Student: The target is a DUF2384 domain-containing protein from Sanguibacter suaedae.

Target sequence: MSISAIVEAHGNTTRMNDHEVARRLVNHLGATAVAALAGSKDAKAPFRWMKETTPSAGASERMRVAHRVWQVLADGENEHTARAWFVGANPLLGEQSPVLALREGRCTEVLQAATAFLDGSWGA

Starting binder sequence: LRRQLNRINMIAFENWGDETVLEEALKIAQQMKKDIDDDEPEDDKILIALVIDFIEEALKVVRAQ

Modelled complex:
Amino acid sequence: MSISAIVEAHGNTTRMNDHEVARRLVNHLGATAVAALAGSKDAKAPFRWMKETTPSAGASERMRVAHRVWQVLADGENEHTARAWFVGANPLLGEQSPVLALREGRCTEVLQAATAFLDGSWGA
Amino acid sequence: LRRQLNRINMIAFENWGDETVLEEALKIAQQMKKDIDDDEPEDDKILIALVIDFIEEALKVVRAQ
């Protein structure tokens, strides 16, 4: 049942261009979080990415992973829980915030942590 | 520092429907932002900003209900 949602979330993110990914993420997580997870020191960078500026390949990857995770968490839980998940310390990430883990380039780890959260596999 | 921020974030998440608790959590996080030294790790400064943004968004949602 939820596997179909995960596959759909992956496909939706893959089809979107970088400008739309940035726009959706800013609406979901706010510009501060998007700038951080994409690796930028400039909190205004996401607003430029939404318009005409193409993010670097690394920033694009991090944002696309974040968008996939968002869709899966918001569909599986709710938007409030998804926002809290992105900020809070995560035991599968060494007690690092998923936003900061993405900033470090730990995209695979963040995807695995989100999957574990939905499966109820959080360590206590 | 991170431990205190994690506690504040967890309190806000667990009480996101309680405007009074969220307002108090926001005050604490804002004070931490004012108190943090410029030479602290960039990640800690980012985390404070993220916690503040989360609480502000939660307050916006609660107040819109």
């Amino acid at each position: 049942m939820s596997i179909s949602a995960i596959v759909e979330a992956h496909g939706n993110t893959t089809r979107m261009n970088d400008h739309e990914v940035a726009r959706r993420l800013v609406n979901h997580l706010g510009a501060t979080a998007v700038a951080a997870l994409a690796g930028s020191k400039d909190a205004k960078a996401p607003f430029r990415w939404m318009k005409e500026t193409t993010p670097s390949a690394g920033a694009s990857e991090r944002m696309r992973v974040a968008h996939r995770v968002w869709q899966v968490l918001a569909d599986g839980e709710n938007e409030h829980t998804a926002r809290a998940w992105f900020v809070g310390a995560n035991p599968l990430l060494g007690e690092q915030s998923p936003v900061l883990a993405l900033r470090e380039g730990r995209c695979t780890e963040v995807l695995q942590a989100a999957t574990a959260f939905l499966d109820g596999s959080w360590g206590a | 520092l991170r431990r205190q921020l994690n506690r504040i974030n967890m309190i806000a998440f667990e009480n996101w429907g309680d405007e009074t608790v969220l307002e108090e959590a926001l005050k604490i996080a804002q004070q931490m932002k004012k108190d943090i030294d410029d030479d602290e790790p960039e990640d800690d400064k980012i985390l404070i900003a993220l916690v503040i943004d989360f609480i502000e968004e939660a307050l916006k949602v609660v107040r819109a209900q």

Every structure and every effect on binding discussed here is computed rather than measured.

Could glutamine in place of the binder's Glu57 cost it some of its grip on the target?

Tutor: No, the predicted grip stays as before. Glu57, on the binder's third helix, lies against the target's Arg83, and glutamine does the same. The two are similar in length and only glutamate is charged, which suggests that this contact depends little on charge. The starting design remains the running best.

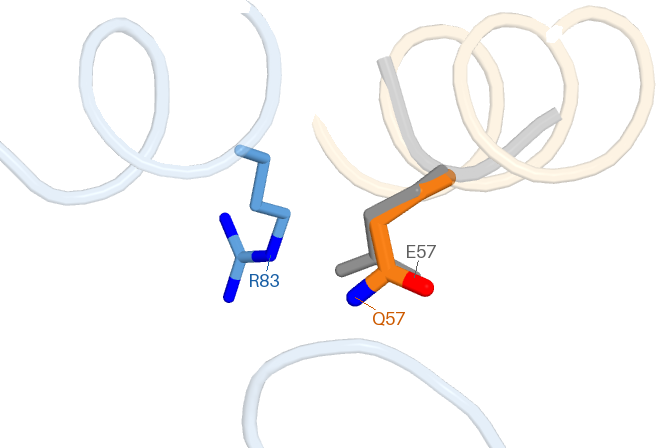
Glutamine in place of Glu57 beside the target's Arg83, with the old side chain gray, the new one orange and target residues blue. These views use one predicted model apiece and draw its polar contacts as dashes; the text counts only contacts that most of the models share.

Student: Is threonine in place of Asp43 a gain or a loss for binding?

Tutor: Seemingly neither; the prediction is a wash. Asp43, in the third helix, rests on the target's Leu100, close to the like charge of its Glu104. Threonine keeps the Leu100 contact and removes the charge pairing, but any repulsion there appears to cost little. Asp43 stays.

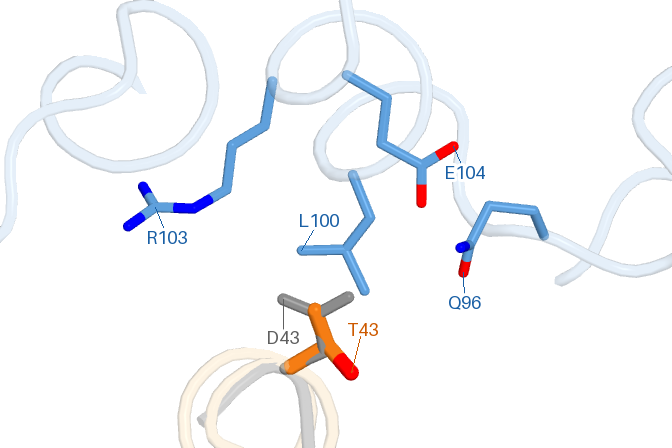
Threonine in place of Asp43, with the target's Gln96, Leu100, Arg103 and Glu104.

Student: Is the mutant with histidine in place of Asn9 worth pursuing?

Tutor: Yes, it is predicted to bind better. Asn9, on the first helix, only leans on the target's Val87. Histidine keeps that contact, adds packing against Ala84 and Gly88, and hydrogen-bonds to the backbone of both. A flat ring with polar nitrogens plausibly suits a patch where small residues leave the backbone accessible. This mutant becomes the running best.

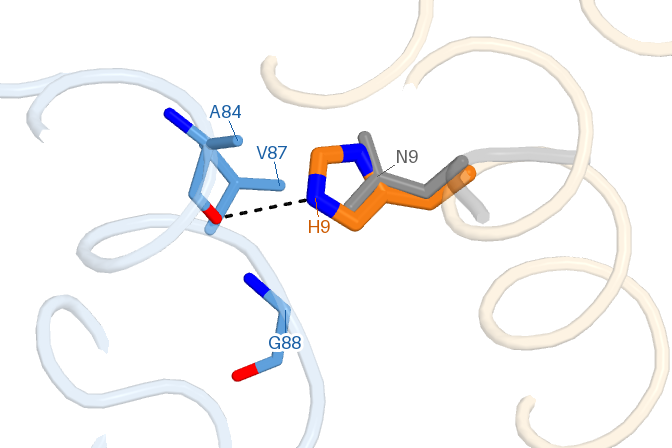
Histidine in place of Asn9, with the target's Ala84, Val87 and Gly88.

Student: Should isoleucine in place of the new His9 make binding worse than in the running best?

Tutor: Yes, it should bind worse. Isoleucine retains only the packing on the target's Val87, and its hydrocarbon side chain cannot hydrogen-bond to Ala84 or Gly88. The binder's Asn6 gains a hydrogen bond to the backbone of the target's Ala89, but the overall exchange looks unfavorable. His9 stays.

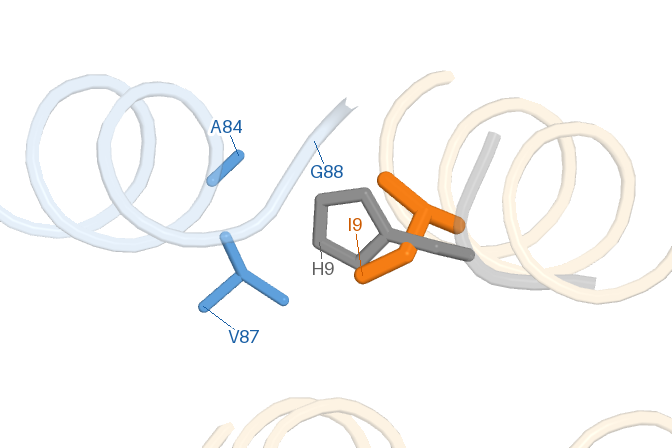
Isoleucine in place of His9, with the target's Ala84, Val87 and Gly88.

Student: Could valine in place of Ala58 loosen the binder's hold?

Tutor: No, the modelled hold is much the same. Ala58, in the third helix, only grazes the target's His80. The larger valine settles against it, while the binder's Glu57 loses its contact with the target's Arg83. One change may offset the other, and the replacement is not kept.

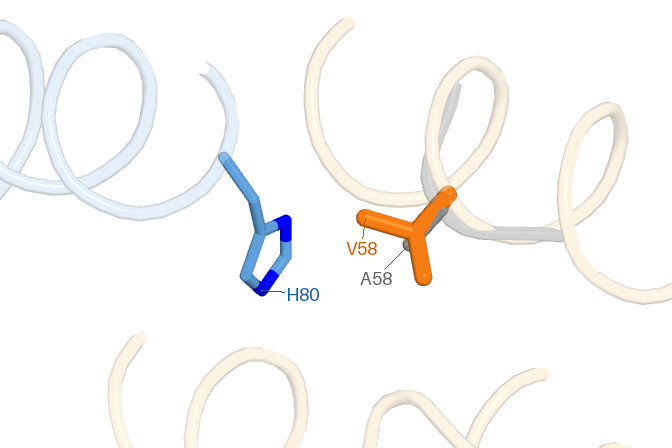
Valine in place of Ala58, near the target's His80.

Student: Does aspartate in place of Glu42 count as a gain or a loss?

Tutor: Neither, by the predictions. Glu42, in the third helix, just brushes the target's Arg103. Aspartate has the same charge on a shorter side chain and makes no lasting contact. So marginal a contact presumably contributes little, and the running best is unchanged.

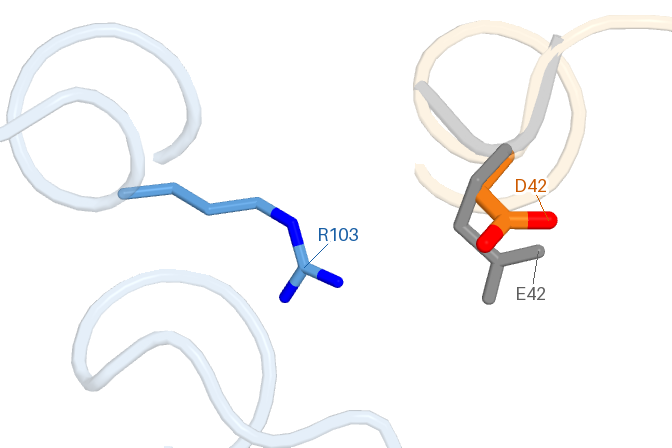
Aspartate in place of Glu42, near the target's Arg103.

Student: Is glutamate in place of Leu50 worth pursuing for binding?

Tutor: No, it is predicted to bind far worse. Leu50, in the third helix, nestles among the target's Thr32, Ala33, Val87 and Val99, a largely nonpolar group. With glutamate, no reliable bound arrangement emerges, so its contacts cannot be described. The likely trouble is the cost of taking a charge out of water and burying it there. Leu50 stays.

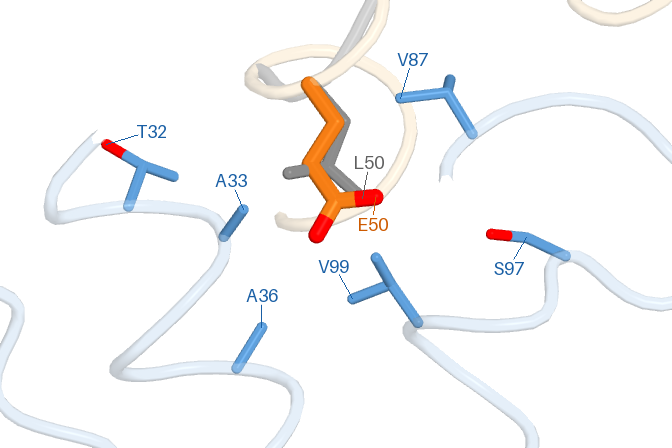
Glutamate in place of Leu50, laid onto the earlier design's pose, with the target's Thr32, Ala33, Ala36, Val87, Ser97 and Val99.

Student: In deciding what to keep, should we expect weaker binding with leucine in place of Phe13?

Tutor: Yes, it should be weaker than in the running best. From the first helix, the ring of Phe13 spreads across the target's His80, Thr81 and Ala84. Leucine reaches only Ala84. Both side chains are hydrophobic, so the breadth of the ring is probably what matters, and Phe13 is retained.

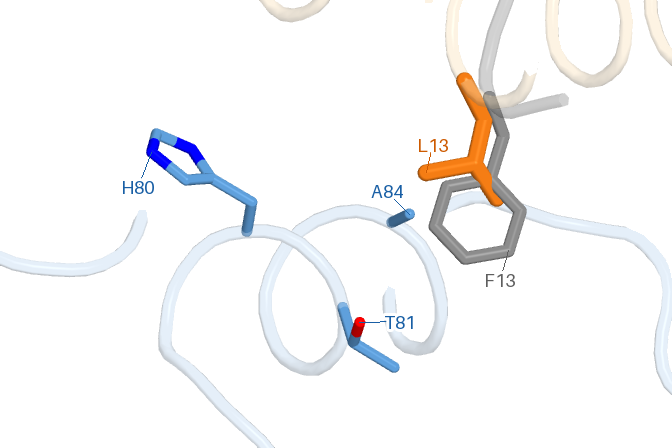
Leucine in place of Phe13, with the target's His80, Thr81 and Ala84.

Student: Could tyrosine in place of Trp16 cost the binder some grip?

Tutor: No, the computed grip holds steady. Trp16 sits in the loop after the first helix and rests against the target's His80, as does tyrosine. The extra bulk of tryptophan's double ring seems unnecessary for that contact, but tyrosine offers no advantage and is not carried forward.

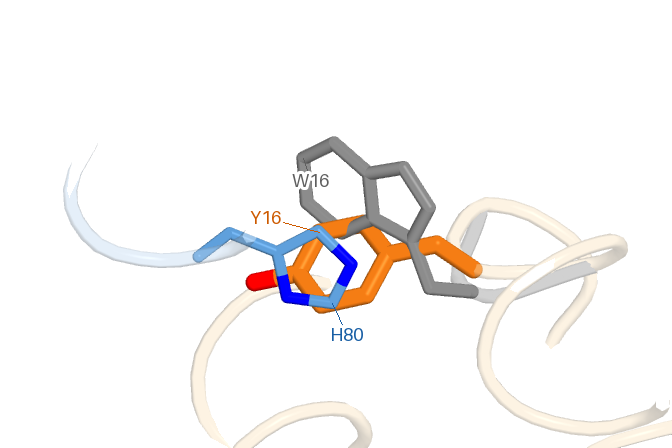
Tyrosine in place of Trp16, beside the target's His80.

Student: In your view, is leucine in place of His9 a gain or a loss?

Tutor: Seemingly neither, with predicted binding about level. Leucine keeps the target's Val87 but gives up the packing and hydrogen bonds at Ala84 and Gly88, while the binder's Asn6 bonds to the backbone of the target's Ala89. His9 stays. Isoleucine shows the same pattern and fares worse, so the contacts do not explain the difference. Histidine's hydrogen bonds are apparently not indispensable.

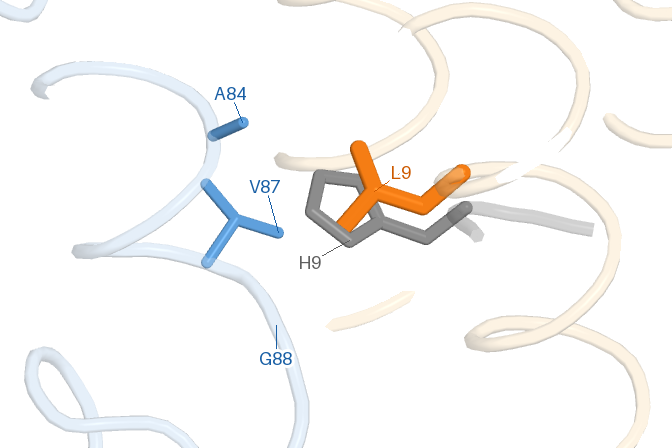
Leucine in place of His9, with the target's Ala84, Val87 and Gly88.

Student: Is the mutant with isoleucine in place of Ala49 worth taking further?

Tutor: Not for binding, which is predicted to be unchanged. Ala49, in the third helix, hardly reaches the target's Thr32. Isoleucine sits against it properly, but the binder's Phe54 loses its packing on the target's His80. As with valine at position 58, added bulk gains a contact while another disappears. Ala49 stays.

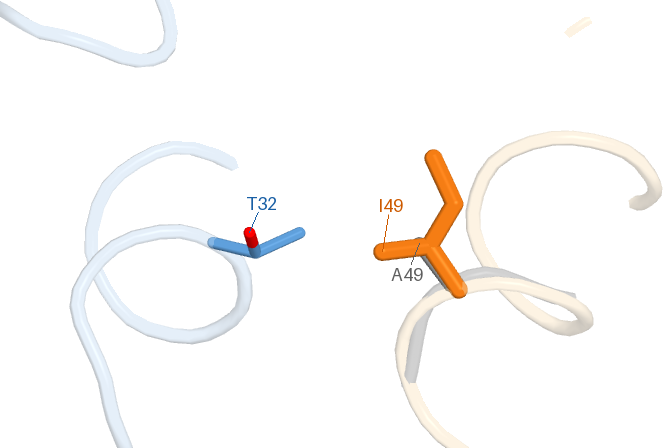
Isoleucine in place of Ala49, beside the target's Thr32.

Student: Should the mutant with alanine in place of Arg2 bind worse than the running best?

Tutor: No, it is expected to bind about the same. Arg2, at the start of the first helix, hydrogen-bonds to the target's Gln96, whereas alanine makes no stable contact. Such a bond may be worth little when water can readily substitute for either partner. With nothing gained, Arg2 remains.

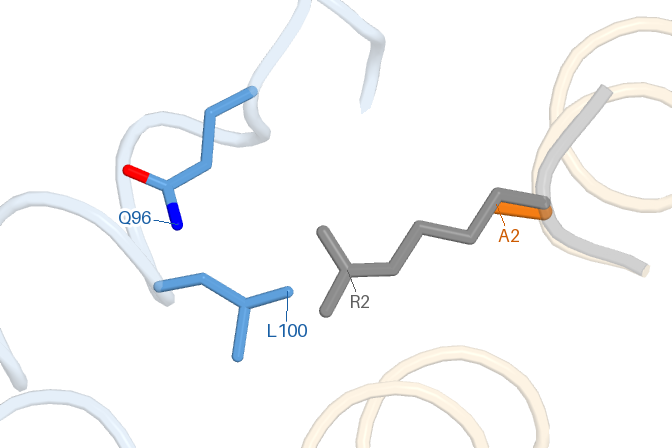
Alanine in place of Arg2, with the target's Gln96 and Leu100.

Student: Could histidine in place of Leu50 weaken the grip?

Tutor: Yes, the predicted grip loosens greatly. Leucine's snug seat among the target's Thr32, Ala33, Val87 and Val99 gives way to a complex that cannot be modelled with confidence. A rigid, polar ring probably matches neither the shape nor the chemistry of this site. Leu50 is kept.

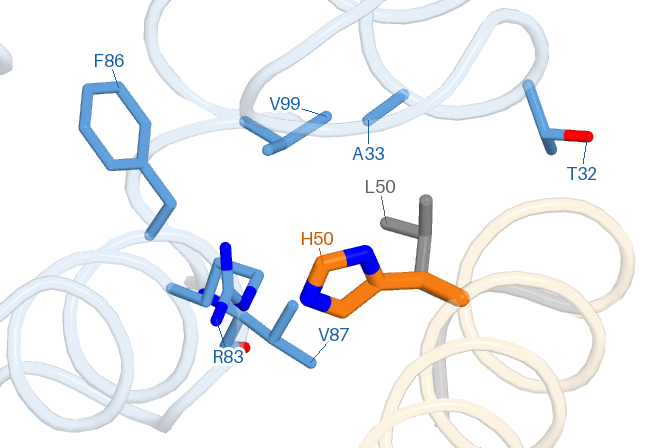
Histidine in place of Leu50, laid onto the earlier design's pose, with the target's Thr32, Ala33, Arg83, Phe86, Val87 and Val99.

Student: Would you call proline in place of Trp16 a gain or a loss?

Tutor: Seemingly a gain in predicted binding. Proline lies against the target's His80 just as tryptophan does, and the backbone of the binder's Phe13 now forms a hydrogen bond with His80 too. Proline restricts the backbone, so it may shape the loop to favor that bond in a way neither tryptophan nor tyrosine does. This mutant, carrying His9 and Pro16, becomes the running best.

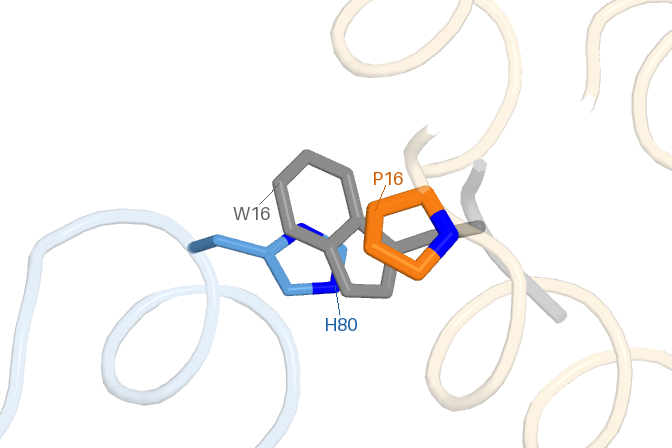
Proline in place of Trp16, beside the target's His80.

Student: Is threonine in place of Ala58 worth pursuing?

Tutor: Not for binding; the prediction is essentially unchanged. In the present running best, Ala58 has no consistent contact with the target, and threonine only skims the target's His80. Together with the valine result, this suggests a peripheral position with little to offer a small branched side chain. Ala58 stays.

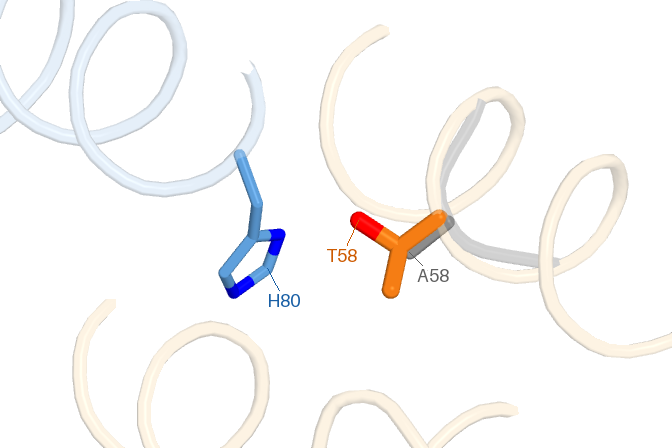
Threonine in place of Ala58, near the target's His80.

Student: Should threonine in place of His9 leave binding worse than in the running best?

Tutor: No, it should be about the same. His9 here packs against the target's Ala84 and Val87 and hydrogen-bonds to the backbone of Ala84 and Gly88, while the shorter threonine scarcely meets these residues. However, the binder's Asn6 gains packing and a hydrogen bond to the backbone at the target's Ala89, and its Asp43 forms a salt bridge with the target's Arg103. These may compensate, although the Asn6 bond also appears in the weaker isoleucine mutant. His9 is retained.

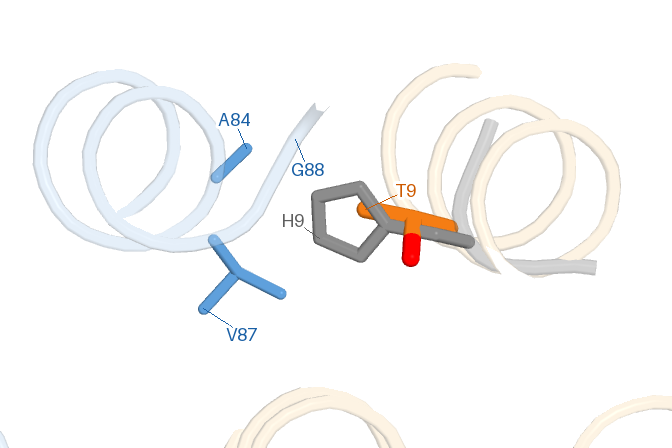
Threonine in place of His9, with the target's Ala84, Val87 and Gly88.

Student: Could leucine in place of Ala12 cost the binder some of its hold?

Tutor: Yes, the modelled hold is far weaker. Ala12, in the first helix, lightly touches the target's His80, and leucine finds no steady partner on the target. The binder's Phe13 loses both its packing and its backbone hydrogen bond with His80, and Glu57 comes away from the target's Arg83. New packing appears, of His9 on the target's Gly88 and Phe13 on its Phe117. The added bulk seems to shift the binder away from a better fit, so Ala12 stays.

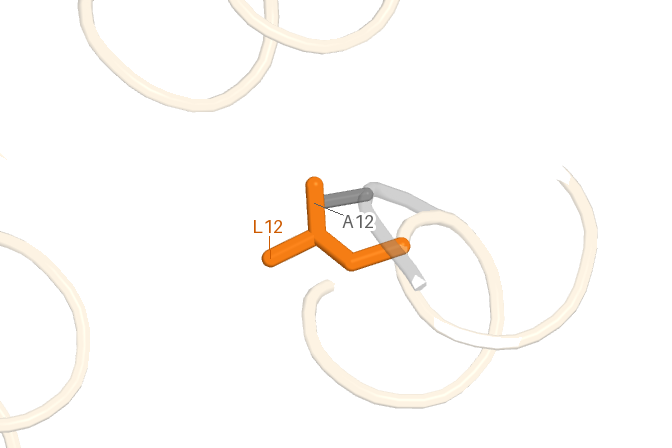
Leucine in place of Ala12, with no target residue close enough to be drawn.

Student: Is tyrosine in place of Phe54 a gain or a loss for binding?

Tutor: Seemingly a large loss, as computed. Phe54, in the third helix, lies against the target's His80, Arg83 and Ala84. Tyrosine keeps all of that and adds a hydrogen bond to His80, so the contacts do not account for the drop. Perhaps the hydroxyl is crowded, or costs more to remove from water than its bond repays. Phe54 is kept.

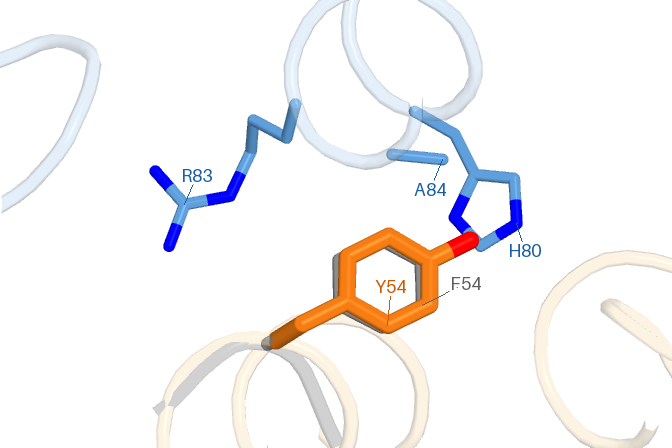
Tyrosine in place of Phe54, with the target's His80, Arg83 and Ala84.

Student: Is the mutant with phenylalanine in place of Leu50 worth pursuing?

Tutor: No, it is predicted to bind far worse. Where leucine fits among the target's Thr32, Ala33, Val87 and Val99, phenylalanine yields no dependable bound structure. It is hydrophobic, so polarity cannot explain every failure here. Taken with glutamate and histidine, it suggests that the site is selective about size and shape as well. Leu50 stays.

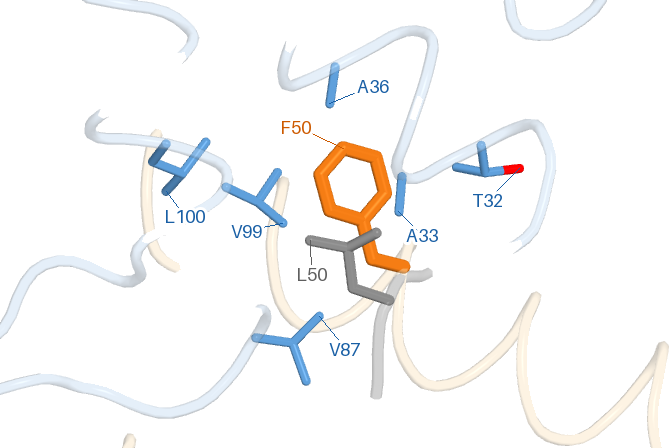
Phenylalanine in place of Leu50, laid onto the earlier design's pose, with the target's Thr32, Ala33, Ala36, Val87, Val99 and Leu100.

Student: Which design is best overall?

Tutor: The one with histidine in place of Asn9 and proline in place of Trp16. It is predicted to bind far better than the starting design, and its interface is modelled with confidence.

Final binder sequence: LRRQLNRIHMIAFENPGDETVLEEALKIAQQMKKDIDDDEPEDDKILIALVIDFIEEALKVVRAQ

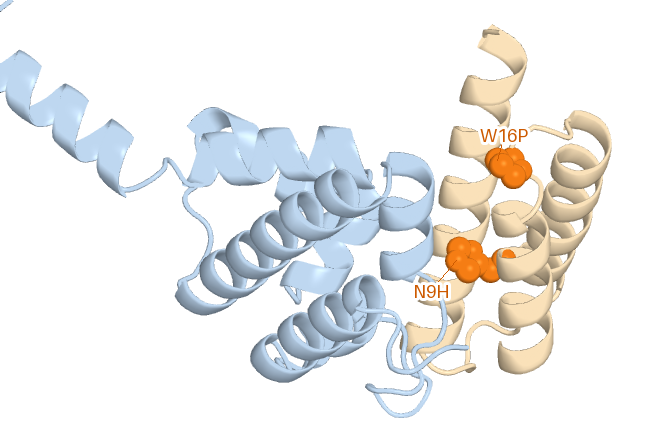
The whole final complex, with the target pale blue, the binder pale orange and the side chains that differ from the start as orange spheres.

Student: What does this target want from a binder?

Tutor: The predictions favor a closely fitted hydrophobic center. That means leucine at binder position 50, among the target's Thr32, Ala33, Val87 and Val99, and phenylalanine at 13 and 54, against the stretch from the target's His80 to Ala84. Around it they favor a small residue at 12, proline in the loop at 16, and histidine at 9 facing the target's backbone at Ala84 and Gly88. Leucine and threonine do about as well at 9, whereas asparagine and isoleucine do worse.

The replacements tried at binder positions 2, 42, 43, 49, 57 and 58 make little predicted difference. Ile46 rests on the target's Leu100 and Arg103, and Asp53 hydrogen-bonds to its Thr32, but neither is varied, so their importance is unknown. The predictions argue against a charge or an aromatic ring at 50, a hydroxyl on the ring at 54, giving up the ring at 13, and extra bulk at 12.